# Working notes on a minibinder for the actinomycete protein ET996_03845

The most distinctive residue of this site is an arginine on a target helix, long, positively charged and reached by several binder side chains at once. It belongs to UPF0102 protein ET996_03845, and the binder is a 93-residue helical minibinder.

Target sequence: MCARRWQMTHGVSDRRETGVSGEDIAAVHLARRGWLIVARNWRCRSGEIDIIARDPDGVLVVVEVKTRRGLGFGDPLESLTYAKVRRLKGLAMEWVRSQEDAVGPVRLDAIGVLLDADAAPRLRHVRNLEQP

Starting binder: DHEEGFSAREIVAILNRYLRRIDESDDETLIAFLTVASAAVRFSDDGSAEIRPLMRRIAQNPRTRRVMAKARRQGEDRVRFFAPFGDRDKREQ

Co-folded model of the target and the binder:
Amino acid sequence: MCARRWQMTHGVSDRRETGVSGEDIAAVHLARRGWLIVARNWRCRSGEIDIIARDPDGVLVVVEVKTRRGLGFGDPLESLTYAKVRRLKGLAMEWVRSQEDAVGPVRLDAIGVLLDADAAPRLRHVRNLEQP
Amino acid sequence: DHEEGFSAREIVAILNRYLRRIDESDDETLIAFLTVASAAVRFSDDGSAEIRPLMRRIAQNPRTRRVMAKARRQGEDRVRFFAPFGDRDKREQ
């Protein structure tokens, strides 16, 4: 399930000076791996979804992005609780209901991004948050 | 475990994907894609000769212009990155 190590994203040397966010880094990470970004920052009354995308197999995925800044390399995804994943599922279902055509099943993923002013950003992609 | 960063090849692929999907995608998807393309180019430390013409083709497409205007009305500032490439009178390297 969650076995991915942190990956360094070269070519991104100073995110603050460029105005690029951790969410942007996550979206580019997905795009370079062949994912199709369907929507970003989708809002409903219950909240917001950071990224909606199709993976290379065509699976629709709702992606929660957590960003941490600072000198340490703590895991930003440690803040994901069962309650937060359940809320994300509810948001995913709201998005599904808003679509004119049936979109099929939706998987929930998370991406943690570590930003350091002096190093390339690092990220960890956790797939399928609902799997026990 | 690769040390590869964002290469010109990867950026070109992203930009070409936008061009291939511009006629079949709804505005929300195109807006999202423009924000990803903007980020990818800003992350690039490669000023490859292939990237600028693609940026220009994207920005000069009439649908892109409409989509950028819609996105800006919705508060999406990231698409402004493409606006200068749509200027046909500008001398760009």
């Amino acid at each position: 399930m969650c076995a991915r190590r942190w990956q360094m994203t070269h070519g991104v040397s100073d995110r603050r000076e460029t105005g690029v966010s951790g969410e942007d880094i996550a979206a580019v990470h997905l795009a370079r791996r062949g994912w199709l970004i369907v929507a970003r920052n989708w809002r409903c009354r219950s909240g917001e979804i950071d990224i909606i995308a199709r993976d290379p197999d065509g699976v629709l995925v709702v992606v929660e992005v957590k960003t941490r800044r600072g000198l340490g390399f703590g895991d930003p995804l440690e803040s994901l609780t069962y309650a937060k994943v359940r809320r994300l599922k509810g948001l995913a279902m709201e998005w599904v209901r808003s679509q004119e055509d049936a979109v099929g099943p939706v998987r929930l993923d998370a991406i943690g991004v570590l930003l350091d002013a002096d190093a390339a950003p690092r990220l960890r992609h956790v797939r399928n948050l609902e799997q026990p | 475990d690769h040390e590869e960063g964002f290469s010109a090849r990867e950026i070109v692929a992203i930009l070409n994907r936008y061009l291939r999907r511009i006629d079949e995608s709804d505005d929300e998807t195109l807006i999202a894609f423009l924000t990803v393309a903007s980020a990818a180019v800003r992350f690039s430390d490669d000023g490859s000769a292939e990237i600028r013409p693609l940026m220009r083709r994207i920005a000069q497409n009439p649908r892109t212009r409409r989509v950028m205007a819609k996105a800006r009305r919705q508060g999406e500032d990231r698409v402004r990155f493409f606006a200068p490439f749509g200027d046909r009178d500008k001398r760009e390297q």

That arginine is the target's Arg32. In the starting model, binder Glu10 formed a salt bridge with it and binder Phe6 lay against it. Further along helix 1, binder Arg17 reached the backbone of target Ala31. Binder helix 2 ran beside the target strand from Leu36 to Arg40, with Val36 and Phe43 among nonpolar target residues. On helix 5, binder Arg78 paired with target Asp24.

Every structure and outcome here was computed by a predictive model; none has been tested at the bench. Each variant was compared with the parent, the best design so far.

## Glu10→Arg, Arg17→Ile

Both edits fell on helix 1. Glu10 held the salt bridge with target Arg32, while the Arg17 side chain hydrogen-bonded to the backbone of target Ala31.

The variant was thought to leave this binder far less able to bind the target, and the parent stayed. The model could not place it confidently, so no new contacts could be read. Arginine at 10 would probably have set like charge against target Arg32, though the edits were not separated.

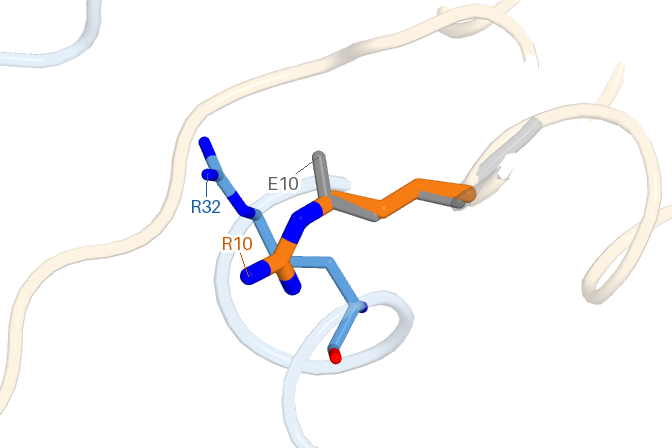
Glu10→Arg laid onto the earlier pose, with the old side chain gray, the new one orange and target Arg32 blue. Here and below, any dashes link polar atoms that lie close in one sampled model; the discussion ignores those that don't recur across predictions.

## Glu10→Asp, Phe33→Ile, Ser44→Leu

Aspartate kept the negative charge at 10 on a shorter side chain. Phe33, on helix 2, had lain against target Leu36, and isoleucine removed its ring. Ser44, in the loop after that helix, only grazed target Gly11.

Tagged with these three edits, the binder was predicted to bind the target far less readily. The parent was kept. No dependable placement emerged. The shorter acid may have reached target Arg32 less well, but any of the three could have contributed.

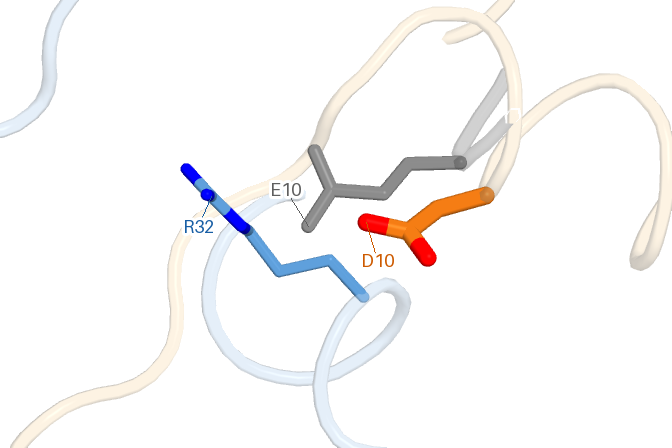
Glu10→Asp laid onto the earlier pose, with target Arg32.

## Arg17→Leu

This edit stood alone. Arg17's side chain had hydrogen-bonded to the backbone of target Ala31; leucine is nonpolar and shorter.

Predicted affinity after Arg17→Leu stood far below that of the parent, which was retained. The binder's position became uncertain. The likely reason is that leucine's side chain cannot form a hydrogen bond, leaving that backbone contact unreplaced.

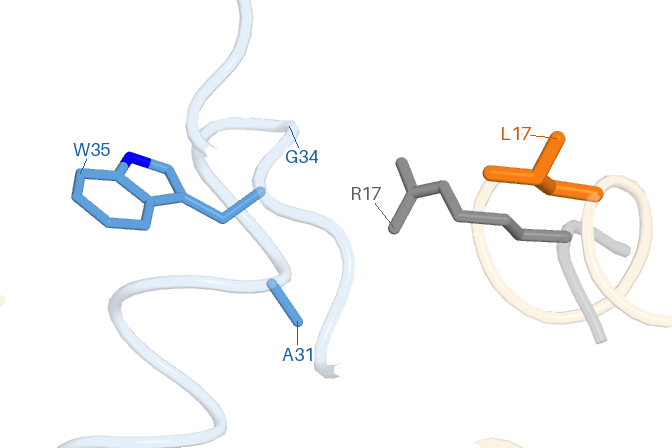
Arg17→Leu laid onto the earlier pose, with target Ala31, Gly34 and Trp35.

## Glu10→Arg, Glu28→Arg, Phe43→Arg

Three arginines went in together. Glu10 was the salt-bridge partner of target Arg32, Glu28 lay against target Ala39, and Phe43, near the end of helix 2, sat among target Val12, Val20, Asp24, Ile25 and Val28.

The triple variant was expected to be much less able to bind the target, and the parent went forward unchanged. The model gave no trustworthy arrangement. Arginine at 43 would probably have put charge into a largely nonpolar patch, but the share of each edit is unknown.

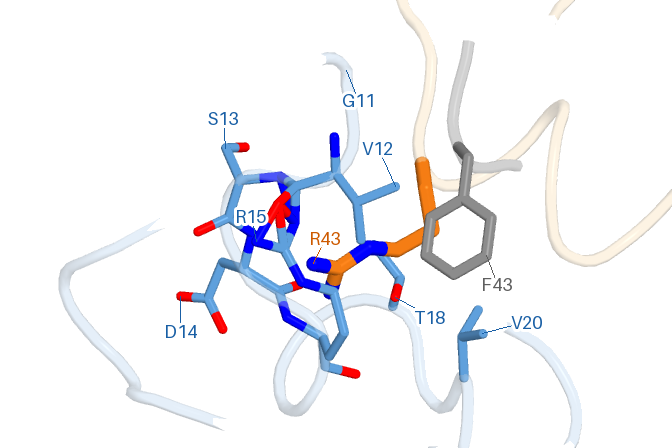
Phe43→Arg laid onto the earlier pose, with nearby target residues including Val12, Asp14 and Val20.

## Glu4→Asp

Glu4 sat in the loop before helix 1, lightly touching target His10 and Arg32. Aspartate preserved its charge but shortened it.

Tagged Glu4→Asp, the binder was predicted to bind the target far less readily, so the parent remained. Its placement was no longer reliable. Lost reach is a possible cause, yet such light contacts do not really explain so large a drop.

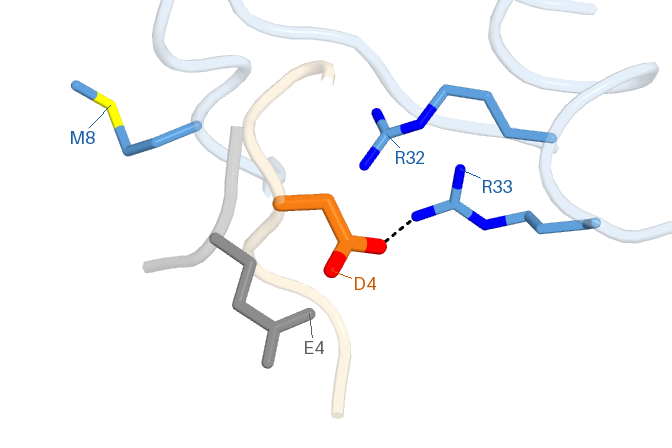
Glu4→Asp, with target Met8, Arg32 and Arg33.

## Glu10→Tyr, Arg17→Trp, Ala32→Gln

Two aromatic residues entered helix 1, replacing the partners of target Arg32 and of the Ala31 backbone. On helix 2, small Ala32 had rested against target Ala39, and glutamine made that position larger and polar.

Predicted affinity after the three edits stood far below the parent's, and the parent was kept. No secure interface could be described. Neutral tyrosine could not have kept the salt bridge, which may be part of the reason.

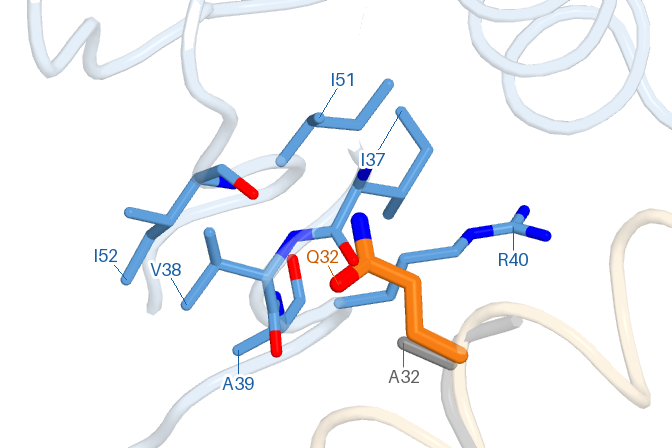
Ala32→Gln laid onto the earlier pose, with target residues including Val38, Ala39 and Arg40.

## Glu10→Gln, Arg78→Tyr

Glutamine is close to glutamate in size but uncharged. On helix 5, Arg78 formed a salt bridge with target Asp24 and a hydrogen bond with target Asn41, despite having target Arg40 nearby.

This variant was thought to leave the binder far less able to bind the target; the parent stood. The model lost a clear view of the complex. Both edits removed a charge that had an opposite partner on the target, a plausible joint cause.

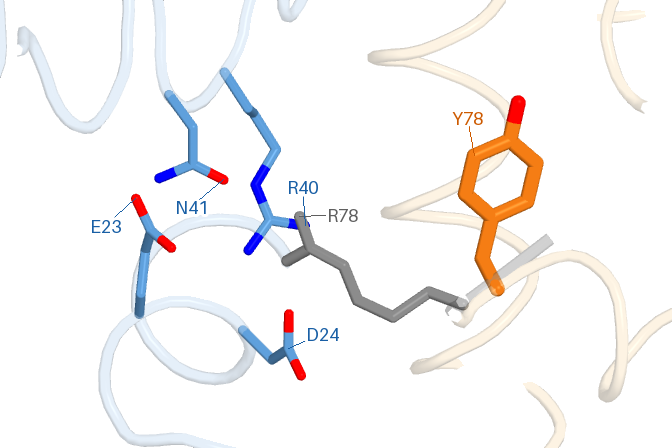
Arg78→Tyr laid onto the earlier pose, with target Glu23, Asp24, Arg40 and Asn41.

## Glu4→Gln

Glu4 was edited again, alone. This time the length was kept and the charge removed, where the parent's glutamate grazed target His10 and Arg32.

Tagged Glu4→Gln, the binder was predicted to bind the target less readily, a plain loss rather than a large one. The parent was retained. The new contacts could not be resolved. Losing negative charge near target Arg32 may have mattered, although the light contacts leave this open.

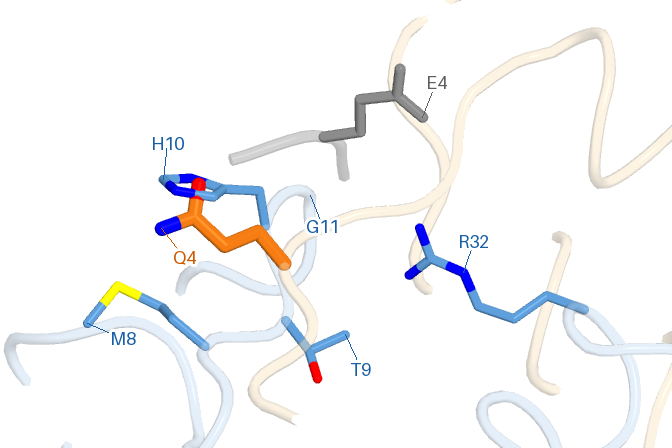
Glu4→Gln laid onto the earlier pose, with target residues including His10 and Arg32.

## Glu10→Tyr, Glu28→Asp

Tyrosine again replaced the salt-bridge partner of target Arg32. Beside target Ala39, Glu28 became the shorter aspartate.

Predicted affinity after this pair stood far below that of the parent, which was unchanged. No firm placement was found. The missing charge at 10 is again a reasonable suspect, but the two edits were not tested apart.

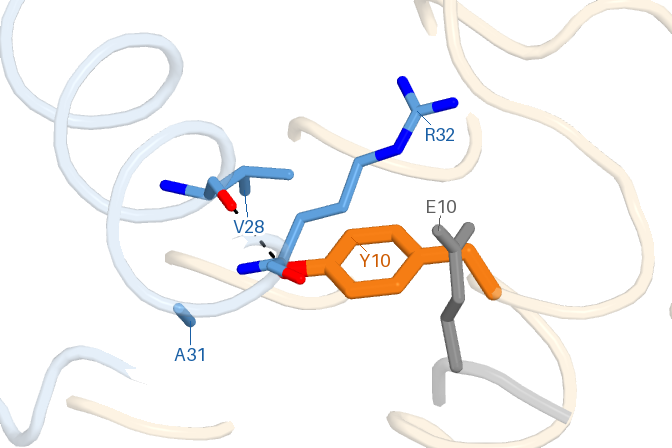
Glu10→Tyr, with target Val28, Ala31 and Arg32.

## His2→Arg, Arg65→Gln

Neither original residue had a steady target contact. His2 lay in the N-terminal loop and Arg65 on helix 4.

The variant was thought to leave this binder far better able to bind the target, and it became the parent. The Arg2 side chain hydrogen-bonded to the backbone of target Ala120 and lay against Ala120 and Arg122, although the latter carries like charge. Gln65 still touched nothing steadily. The pose shifted: binder Asp1 gained a backbone pairing with target Leu123 and Glu3 a hydrogen bond to target His29, while Arg17 lost its bond to Ala31. New N-terminal contacts probably helped, but the edits were not separated.

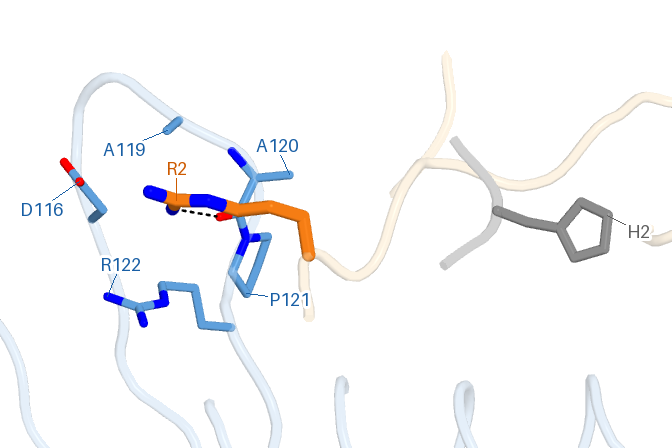
His2→Arg with the old binder laid onto the new pose, showing target residues including Ala120 and Arg122.

## Asp1→Met, Glu3→Phe, Phe43→Leu

In the new parent, Asp1 formed a salt bridge with target Arg122. Glu3 formed one with target Arg32 and Arg33 and also lay against Ile25, His29 and Leu123. Phe43 now met target Pro121. All three became nonpolar residues.

Tagged with these edits, the binder was predicted to bind the target more readily, and the variant was carried forward. Met1 covered target His29 and Leu123. Phe3 met Ile25, Val28, His29, Pro121 and Leu123, and Leu43 met Val20 and Val28. Arg17 regained its bond to Ala31, while Arg2 no longer lay against Ala120. Broader nonpolar contact may have outweighed the lost salt bridges; the credit cannot be divided.

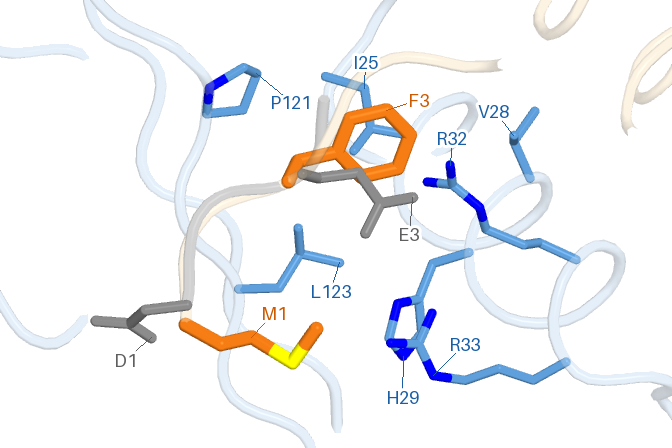
Glu3→Phe and Asp1→Met, with target residues including Ile25, His29, Pro121 and Leu123.

## Val36→Lys

Val36 sat midway along binder helix 2, against target Ala27, Val28 and Ile37. Lysine brought a longer side chain and a positive charge.

Predicted affinity after Val36→Lys stood far below that of the parent, which was kept. The complex could not be placed with confidence. A charge among three nonpolar target residues is the likely problem.

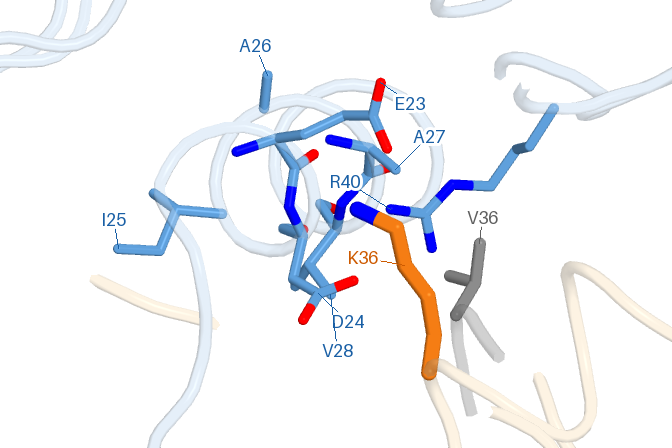
Val36→Lys laid onto the earlier pose, with target residues including Ala27, Val28 and Arg40.

## Phe6→Leu

Phe6, in the loop before helix 1, lay against target Val28 and Arg32. Leucine stayed nonpolar but was smaller and lacked the ring.

The variant was thought to leave the binder better able to bind the target, and it became the parent. Leu6 kept both contacts. With a shift in pose, binder Ile14 met target Ala31 and Phe33 met target Leu36. The smaller side chain may have allowed a better overall fit, though the unchanged contacts at position 6 do not prove it.

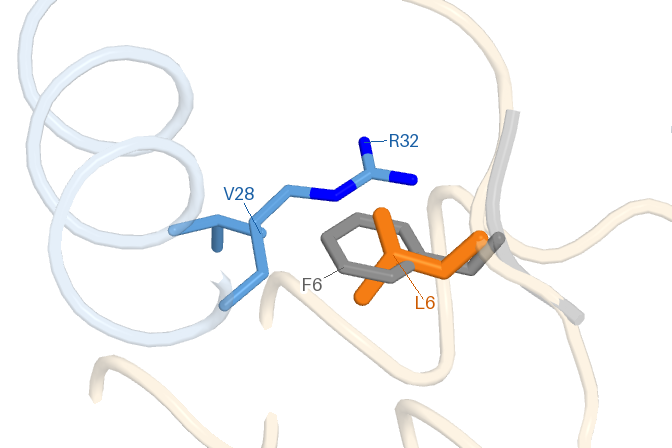
Phe6→Leu with the old binder laid onto the new pose, showing target Val28 and Arg32.

## Met55→Phe

Met55, on helix 3, had no steady target contact. Phenylalanine exchanged one nonpolar side chain for a bulkier aromatic one.

Tagged Met55→Phe, the binder was predicted to bind the target less readily, by a plain margin, and the parent stayed. Phe55 made no steady contact either, but the pose moved and binder Phe33 came away from target Leu36. Why an edit at this position had that effect is not clear from the contacts.

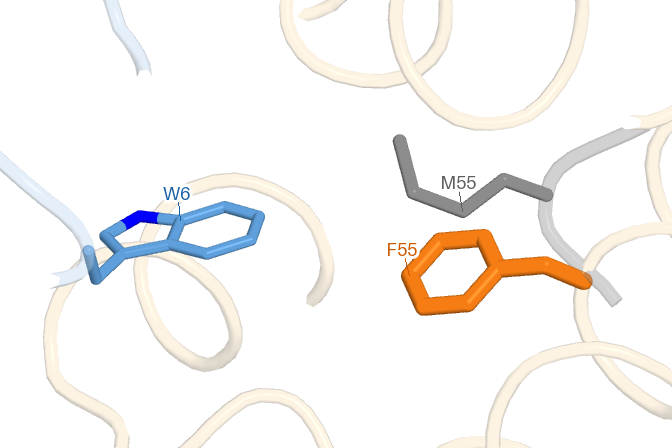
Met55→Phe, with target Trp6.

## Gly5→Pro

Gly5 lay in the N-terminal loop between Glu4 and Leu6, just grazing target Arg32. Proline replaced the most flexible residue with the most rigid.

Predicted affinity after Gly5→Pro stood far below the parent's, and the parent was retained. No reliable placement remained. The loop probably needs freedom here that proline denies it.

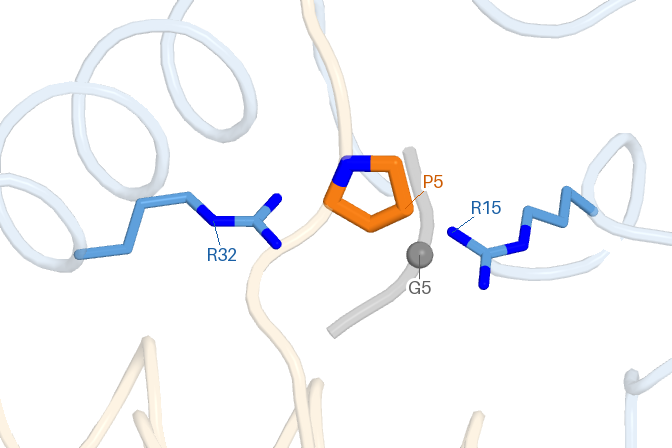
Gly5→Pro laid onto the earlier pose, with target Arg15 and Arg32.

## Leu43→Pro, Asp45→Glu, Arg78→Gln

Leu43 lay against target Val20 and Val28 near the end of helix 2. Asp45, in the next loop, barely met target Gly11. Arg78 now formed salt bridges with target Glu23 and Asp24 and hydrogen-bonded to Asn41.

The variant was thought to leave the binder far less able to bind the target, so the parent was kept. The model settled on no clear interface. Glutamine could not have maintained the salt bridges, and proline tends to disrupt helices; either may have contributed.

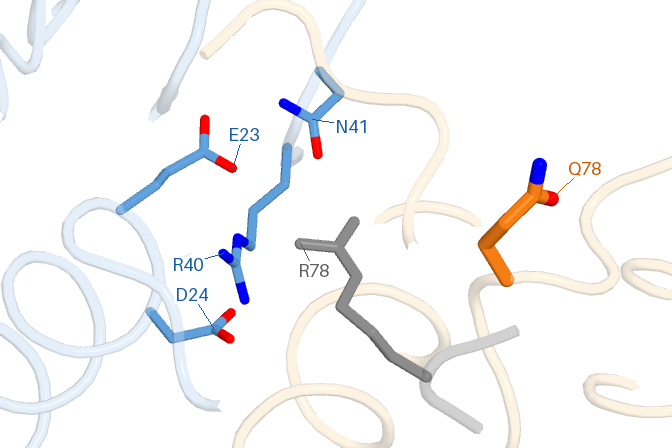
Arg78→Gln laid onto the earlier pose, with target Glu23, Asp24, Arg40 and Asn41.

## The best design

The best design was the Phe6→Leu variant. It differs from the start by Asp1→Met, His2→Arg, Glu3→Phe, Phe6→Leu, Phe43→Leu and Arg65→Gln, and its predicted affinity is far above the starting binder's.

Final binder: MRFEGLSAREIVAILNRYLRRIDESDDETLIAFLTVASAAVRLSDDGSAEIRPLMRRIAQNPRTQRVMAKARRQGEDRVRFFAPFGDRDKREQ

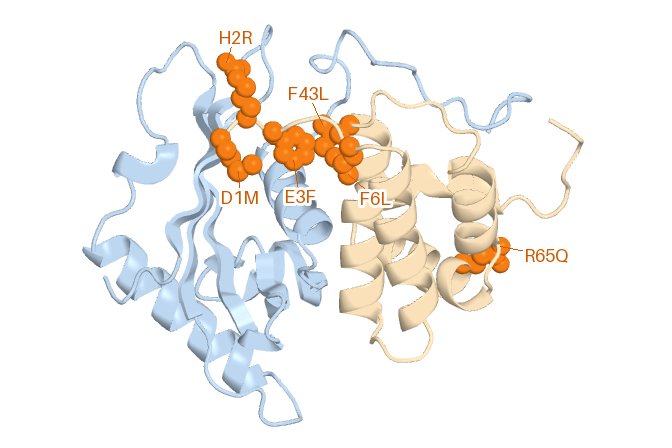
The whole final complex, with the target pale blue, the binder pale orange and the side chains that differ from the start as orange spheres.

## What this target wants from a binder

The predictions favor a nonpolar N-terminal loop. Met1 and Phe3 cover the target's His29, Pro121 and Leu123 in the final model, though they arrived together with Leu43. At position 6, leucine was preferred to phenylalanine in a test of its own. Gly5 is best left alone, since proline there was costly. Arg2 came with a large gain, but beside Arg65→Gln, and its contacts with target Ala120 did not last, so its value remains uncertain.

Around target Arg32, the predictions favor acids. Glu4 lost ground both when shortened and when neutralized, each time as a single edit. Every variant that altered Glu10 fell far back, but always with other edits, so keeping its salt bridge is sensible rather than proven.

Arg17 should stay: leucine alone was heavily penalized, and arginine reaches the backbone of target Ala31 and Trp35 in the final model. Along helix 2, Val36 should remain nonpolar, as lysine alone was very costly. Leucine suits position 43 in the best design, whereas arginine and proline appeared there only in failing combinations. Arg78 fits the acidic pair Glu23 and Asp24, and both combinations that replaced it did badly.

The things to avoid are charge among the target's nonpolar residues, the loss of charges that have opposite partners, and rigidity in the N-terminal loop. Positions without direct contact also deserve care: Met55→Phe weakened the predicted binding without touching the target steadily.